# Minibinder design against a bdelloid aspartate kinase

The starting design was an 89-residue minibinder that laid its fourth strand along a strand of the target, aspartate kinase from Bdelloidea, with its first helix covering a neighbouring hydrophobic patch. All structures and binding effects described here were computed, and none were measured.

Target sequence: MAKSATLTLDLLKENFVICRLSPSSSLPSWAFTGPFYSITKTNDELSIITMDNNQLPKDIQCERNWKCFKLLGPFPFDITGVLTSVLNPLAKADVGILAISTFDTDYVMVKDNNLQVAIDVLKQHGHTINV

Starting binder sequence: GREVLKRERIREGKLTYRFMAVEDENGKVEVTARVYPNKGAVPVPIHFEFAAEIEAKDASDEELEKVFAEGRKFLREALKQAGLEELFQ

A model of the two together, with the target as the first chain:
């Protein structure tokens, strides 16, 4: 029996960036910093999500000023729609998102200029936001 | 629809690698590789992924194994750069 999930989300205090590098690029040391990072290599790109920091090259393609919510677990097997219960209210509010799943949990990112709207919408949907 | 051509799971120390090759309706094969540290094994959550696309006509078992190995090589390099090579043991 599926129930609408309501969650506790931690707002990470760090600002995050998403950067696009050539798929042939070496793995840069600046990518491996902060409380969470994601490295994805495809035929078309080396994509890096990491904490914004002083070591980022000025001439790379980056989208800055992302804020990150960490969805707190554990998530019982009989709860469905955990990630969608966060993403759907944000999408309905026209908040641009990036979502990344790890084995243990999910991270949902919004631009800083949408942060207060995101917090308000998620609280209205029943979620708890730890700021 | 989509059809799974090959799937592998490899353990290395405290890590599990998962590889998938899935053929779509258009004759393309998407190969993915991901690595999963054992719960609690990493001090910082990570997401490392490798993906490649090849033509189904080129997707022999041997070619898929080569692409899986390429993915594993990338994932191991990312783990080393993250300072996590102790997990290989």
């Amino acid at each position: 029996m599926a129930k609408s999930a309501t969650l506790t989300l931690d707002l990470l205090k760090e600002n995050f960036v998403i950067c696009r590098l050539s798929p042939s690029s070496s793995l840069p040391s600046w990518a491996f910093t902060g409380p969470f990072y994601s490295i994805t290599k495809t035929n078309d790109e080396l994509s890096i999500i990491t904490m914004d920091n002083n070591q980022l090259p000025k001439d790379i393609q980056c989208e800055r000023n992302w804020k990150c919510f960490k969805l707190l677990g554990p998530f019982p097997f009989d709860i469905t729609g955990v990630l969608t219960s966060v993403l759907n209210p944000l999408a309905k509010a026209d908040v641009g998102i990036l979502a990344i799943s790890t084995f243990d949990t999910d991270y949902v990112m919004v631009k800083d200029n949408n942060l207060q709207v995101a917090i308000d919408v998620l609280k209205q949907h029943g979620h708890t936001i730890n700021v | 629809g989509r059809e799974v051509l090959k799937r592998e799971r490899i353990r290395e120390g405290k890590l599990t690698y998962r590889f998938m090759a899935v053929e779509d309706e258009n004759g393309k094969v998407e190969v993915t590789a991901r690595v999963y540290p054992n719960k609690g094994a990493v001090p910082v959550p990570i997401h490392f992924e490798f993906a490649a696309e090849i033509e189904a006509k080129d997707a022999s078992d041997e070619e898929l194994e080569k692409v899986f190995a390429e993915g594993r090589k990338f994932l191991r390099e990312a783990l080393k750069q993250a300072g996590l090579e102790e997990l290989f043991q």

Binder H47, E49 and A51 made backbone hydrogen bonds with target Y37, I39 and K41. Binder F48, F74, E77, Q81 and A82 lay against the patch, which included target L27, F32, Y37, I39 and L46. Elsewhere, binder Y36 met target F103. Each trial modified the baseline, meaning the best design up to that point. Replacements always refer to the binder.

Trial 1. E77D/A82S changed two helix residues, of which E77 had rested on target L27 and A82 on target F32 and Y37. The result was a large predicted loss. D77 only grazed L27, while S82 kept both aromatic neighbours and binder Q81 gained a hydrogen bond to the L27 backbone. A hydroxyl may suit this nonpolar patch poorly, and both new residues favor helices less.

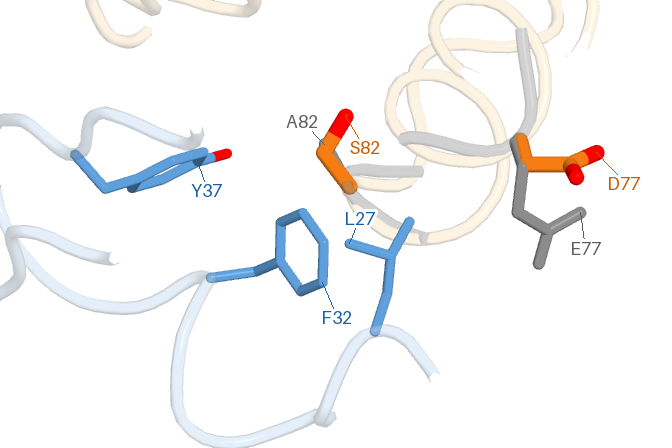
E77D/A82S near target L27, F32 and Y37, with old side chains gray, new ones orange and target residues blue. Each close-up shows one of several predicted models, with close polar atoms joined by dashes; the discussion ignores those that don't recur across predictions.

Trial 2. H47Q/F48M altered the pairing strand. H47 had hydrogen-bonded to target S38 and touched I100, and F48 had nestled against target F32, Y37 and I39. The variant was far inferior by the score and had no reliable placement on the target. Flexible chains may have filled these sites less well than flat rings.

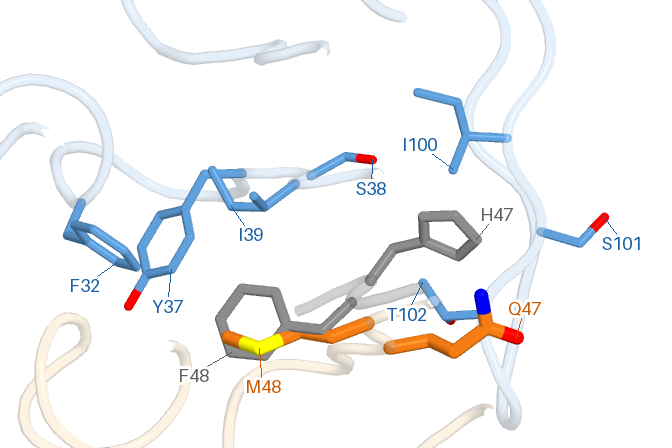
H47Q/F48M overlaid on the baseline pose, near target F32, Y37, S38, I39 and I100.

Trial 3. V44Y/P45M changed the loop before that strand, where V44 had touched target P35 and Y37, and P45 target Y107. It was expected to reduce affinity greatly. Y44 retained only Y37, although M45 reached target F36, T102 and Y107, and binder R18 met F103. These contacts did not explain the loss, but removing proline may have loosened the loop.

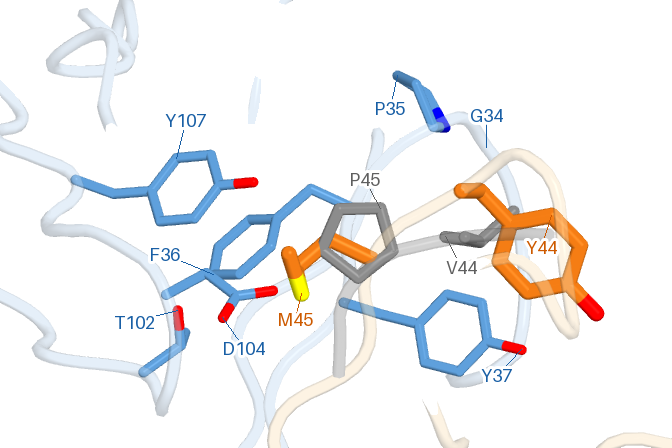
V44Y/P45M near target P35, F36, Y37, T102 and Y107.

Trial 4. Y36I/F74L replaced the ring on target F103 and the ring against target L27, K41 and L46. A large predicted loss followed, and the complex could not be modelled with confidence. Leucine may have underfilled the space at 74, although its effect was not separated from that of Y36I.

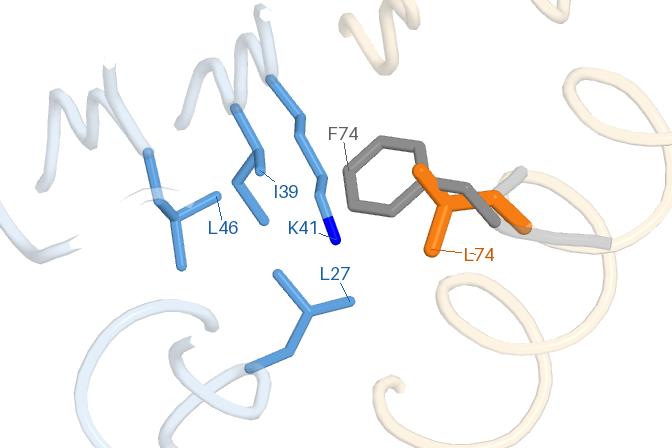
F74L beside target L27, I39, K41 and L46.

Trial 5. P45R/H47Y/F50Y/F74M changed residues touching, respectively, target Y107, S38 and I100, K41, and the site between L27, K41 and L46. By the score it was far inferior. No dependable binding geometry emerged. Tyrosine probably could not reproduce histidine's hydrogen bonding to S38, but any of the replacements could have contributed.

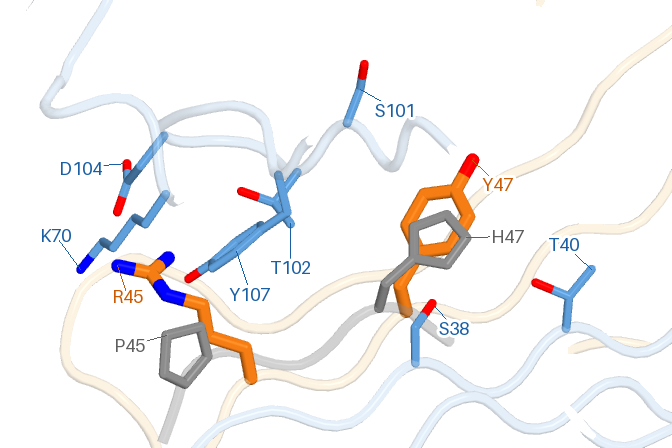
P45R/H47Y near target S38, T40, T102, D104 and Y107.

Trial 6. P45W/H47N/F48W/E77M replaced the proline on target Y107, the histidine on S38, the phenylalanine on F32, Y37 and I39, and the glutamate on L27. Affinity was expected to fall sharply, and the binder's position became uncertain. The bulky tryptophans may have crowded the approach of the two strands.

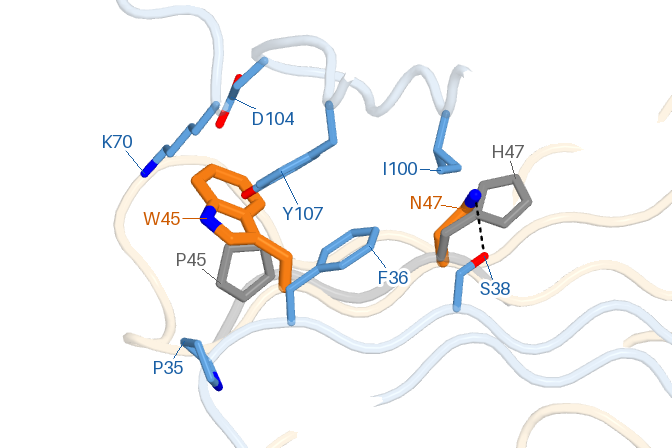
P45W/H47N near target P35, F36, S38, I100 and Y107.

Trial 7. F50Y/A82L enlarged F50, which lay along target K41, and A82, which faced target F32 and Y37. This brought a large predicted loss, with no convincing model of the complex. Leucine may have been awkward in the space that alanine occupied, or the added hydroxyl at 50 may have lacked a partner.

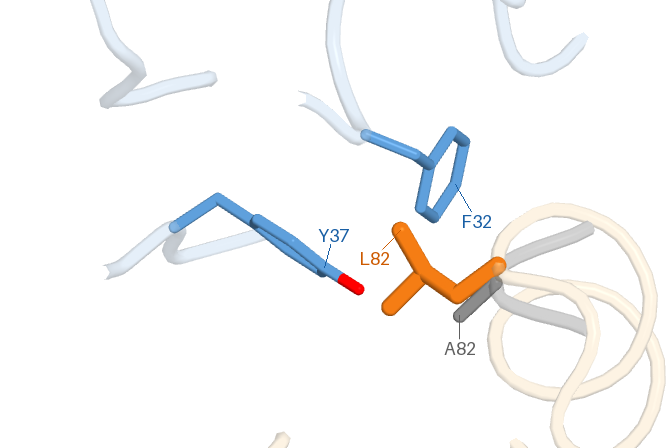
A82L overlaid on the baseline pose, beside target F32 and Y37.

Trial 8. A51I/A52K changed the far end of the pairing strand. A51 had bonded to target K41 through its backbone, and A52 had only brushed target N43. The variant was superior by the score and became the baseline. I51 kept the backbone pairing and added packing on target T40 and T42, while binder E49 lost its packing on T40. K52 remained peripheral. Isoleucine favors strands and can cover threonine methyl groups, making it the likelier contributor, though it was not tested alone.

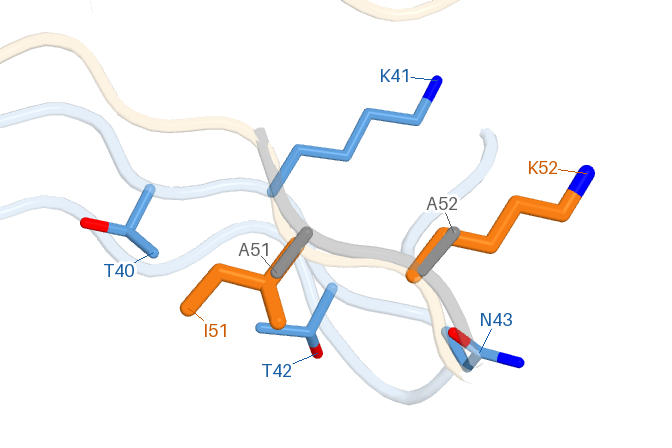
A51I/A52K beside target T40, K41, T42 and N43.

Trial 9. H47F/F50I/E53P/F74Y replaced the histidine against target F36, S38 and I100, both phenylalanines touching target K41, and E53, which had a backbone hydrogen bond to target N43. The predicted loss was large, and the docking was unreliable. Phenylalanine lacks histidine's hydrogen-bonding nitrogens and proline lacks a backbone NH, so polar interactions may have suffered at both ends of the strand.

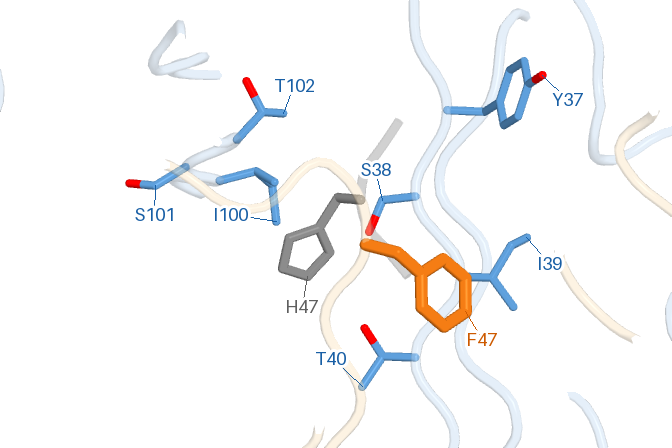
H47F overlaid on the baseline pose, near target Y37, S38, I39 and I100.

Trial 10. E77I/A82M again changed the helix residues facing target L27 and the F32 and Y37 rings. It was expected to reduce affinity. I77 scarcely reached L27, and M82 touched the same rings as alanine. Binder Q81 gained a bond to the L27 backbone, but P45 lost target Y107 and I51 lost T40. The longer methionine may have shifted the binder.

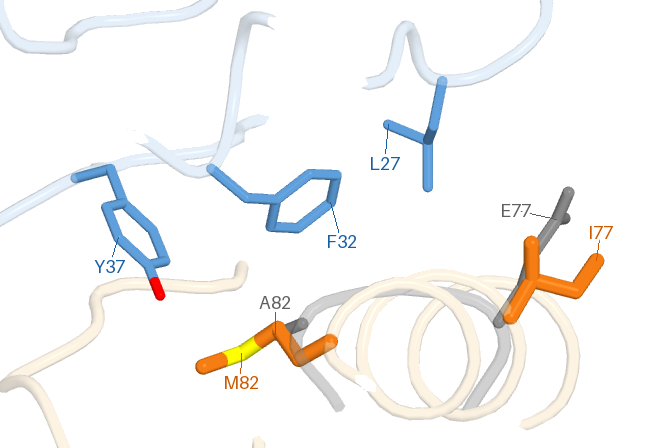
E77I/A82M near target L27, F32 and Y37.

Trial 11. F48G/K52L/E77N/A78M removed the ring on target F32, Y37 and I39 and changed the contact with L27 at 77. K52 had merely skimmed target N43, and A78 target L27 and F32. The combination was far inferior by the score. M78 packed against L27, F32 and I39, and L52 against N43, but G48 hardly reached I39. Binder H47 gained target T102 but lost a backbone bond to S38, and I51 left T40. Methionine apparently could not make up for the missing ring, and glycine probably weakened the strand.

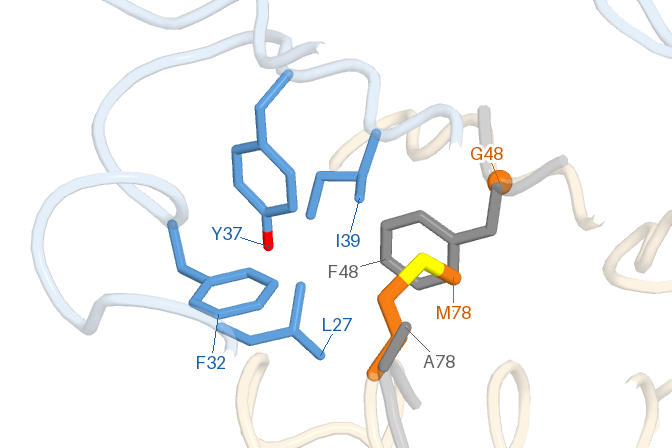
F48G/A78M near target L27, F32, Y37 and I39.

Trial 12. E49A/Q81A shortened E49, whose backbone paired with target I39 and K41, and Q81, which lay on target L27 and F32. This gave a predicted gain, and both replacements entered the baseline. A49 kept the pairing and packed on target T40, while A81 still touched L27 and F32. Binder I51 lost T42 and E77 lost its packing on L27. A small, helix-favoring residue at 81 may have suited the nonpolar patch better than an amide.

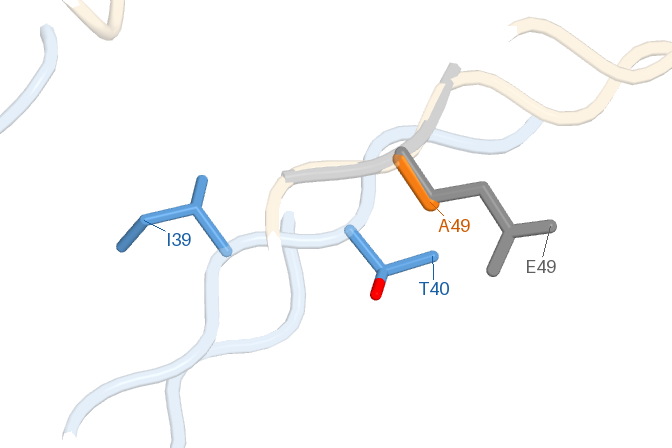
E49A beside target I39 and T40.

Trial 13. Y36G/I46L/A49E/E77V removed the ring on target F103, changed the isoleucine on Y37, restored glutamate opposite T40, and replaced a residue now barely reaching L27. It was expected to enhance affinity and became the baseline. G36 had little contact, but binder R18 and R34 now packed on F103, and R34 bonded to the target S101 backbone. Removing tyrosine plausibly made room for them. L46 kept Y37, V77 stayed marginal, and E49 kept its pairing without packing on T40. Binder V44 lost its packing on P35 and Y37, as did P45 on Y107.

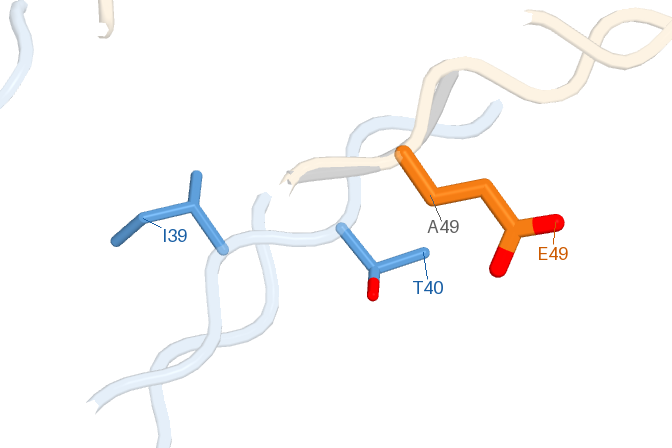
A49E beside target I39 and T40.

Trial 14. G36F/F74W/V77E/E85A changed G36 and V77, which lightly touched target F103 and L27, and F74, which contacted target L27, I39, K41 and L46. E85 had no persistent contact. The variant was inferior by the score. F36 packed on F103, apparently displacing binder R34 and P37 from it, and W74 lost target L46. Binder P43 left target D104, although V44 regained P35 and Y37. E77 and A85 added no firm contacts. The larger rings may have fitted less closely.

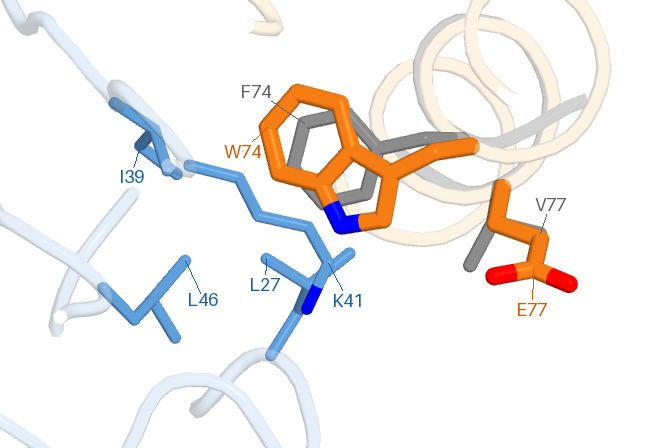
F74W/V77E near target L27, I39, K41 and L46.

Trial 15. A81K/L84S replaced the alanine on target L27 and F32 and a second-helix leucine just within reach of target Y37. A large predicted loss resulted. K81 kept both contacts, and S84 had no lasting ones. Binder P37 lost F103, while V44 and H47 lost backbone bonds to target D104 and S38, respectively. Charge beside the nonpolar patch, or poorer packing within the binder, may have disturbed the fit.

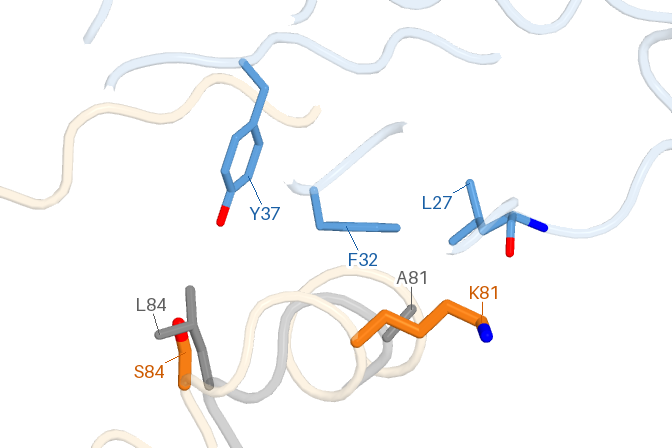
A81K/L84S near target L27, F32 and Y37.

Trial 16. H47N/F48Y revisited the histidine on target F36, S38 and I100 and the phenylalanine on target F32, Y37 and I39. It was expected to reduce affinity severely, and no trustworthy arrangement was found. Asparagine may have offered too little packing, while tyrosine may have buried a hydroxyl.

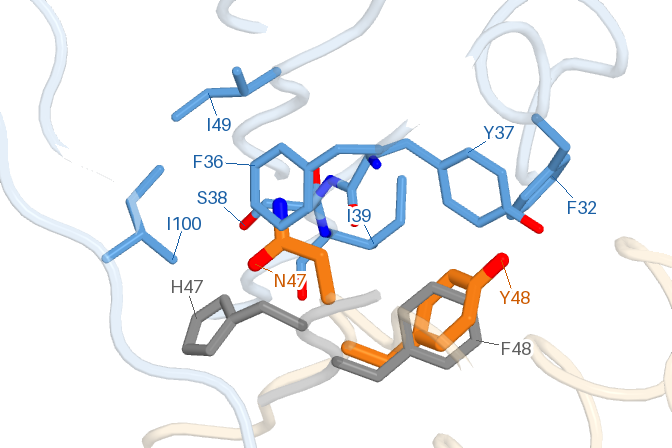
H47N/F48Y overlaid on the baseline pose, near target F32, F36, Y37, S38, I39 and I100.

Trial 17. R18A/P45N/L46I/F50E changed R18 on target F103, L46 on Y37 and F50 on K41, along with P45, which now only skirted the target. The score placed it far below the baseline, with the binding mode unresolved. Isoleucine at 46 had been tolerated earlier, so the other replacements were likelier causes. Any attraction between E50 and target K41 was evidently insufficient.

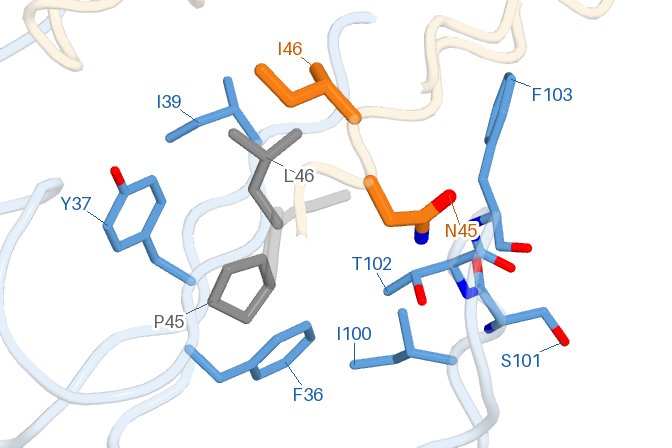
P45N/L46I overlaid on the baseline pose, near target F36, Y37, I39 and F103.

Trial 18. R34E/G36A/F74L/L84M replaced the arginine on target S101 and F103 and the ring against target L27, I39, K41 and L46. G36 and L84 had made only glancing contact with F103 and Y37. The predicted loss was large, leaving no credible bound structure. Glutamate could not donate arginine's hydrogen bond to the S101 backbone, and leucine may again have left a gap.

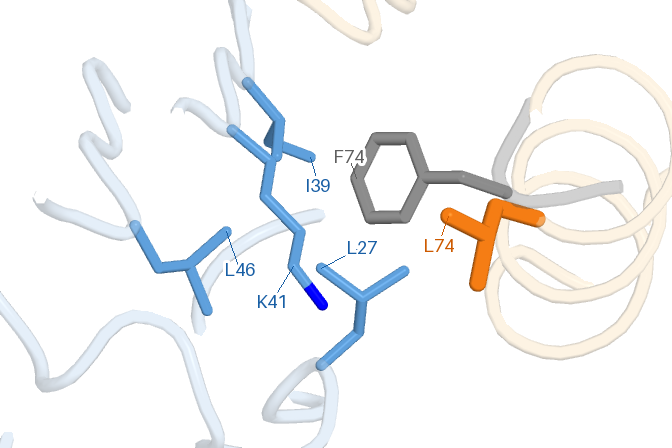
F74L beside target L27, I39, K41 and L46.

Trial 19. F74L/A82F removed the ring against target L27, I39, K41 and L46 and introduced one where alanine met target F32 and Y37. The variant was far inferior by the score and could not be placed reliably. Underfilling one site while crowding the other was a plausible cause, though neither replacement was isolated.

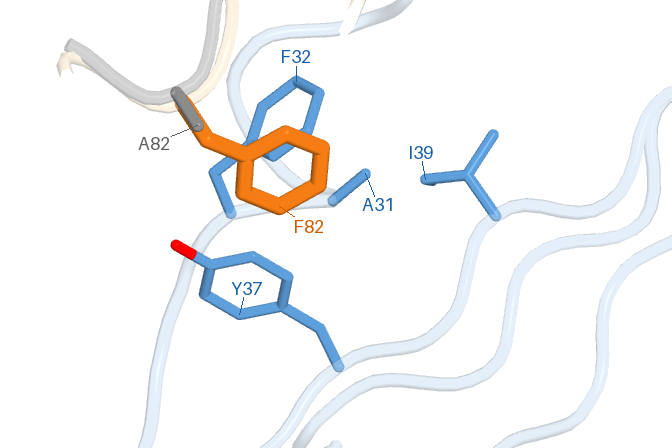
A82F overlaid on the baseline pose, near target A31, F32, Y37 and I39.

The best design came from trial 13 and carried Y36G/I46L/A51I/A52K/E77V/Q81A relative to the start. It was far superior to the starting design by the score, and its interface was predicted with confidence.

Final binder sequence: GREVLKRERIREGKLTYRFMAVEDENGKVEVTARVGPNKGAVPVPLHFEFIKEIEAKDASDEELEKVFAEGRKFLRVALKAAGLEELFQ

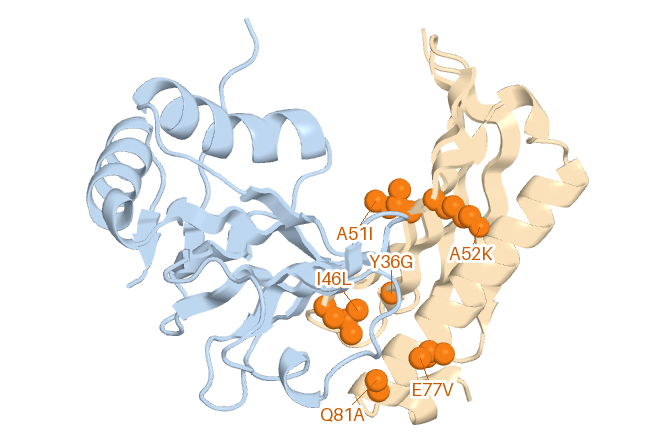
The final complex, with the target pale blue, the binder pale orange and side chains differing from the start as orange spheres.

The predictions favored a binder strand paired with target Y37, I39 and K41 through positions 47, 49 and 51. They favored histidine at 47 to bond with target S38, phenylalanine at 48 and 74 to fill the hydrophobic patch, and phenylalanine at 50 along target K41. A branched hydrophobic residue suited 51, over target T40 and T42, while 49 accepted alanine or glutamate. Alanine was favored at 81 and 82, close to target F32. Near target S101 and F103, the preferred arrangement was glycine at 36 with arginines at 18 and 34.

Because replacements always came in groups, these preferences are inferences. The predictions argued against replacing H47, F48, F50, F74 or the loop proline P45, adding bulk or polarity at 82, and putting lysine at 81 together with serine at 84. Extra side-chain contacts did not by themselves bring a predicted gain.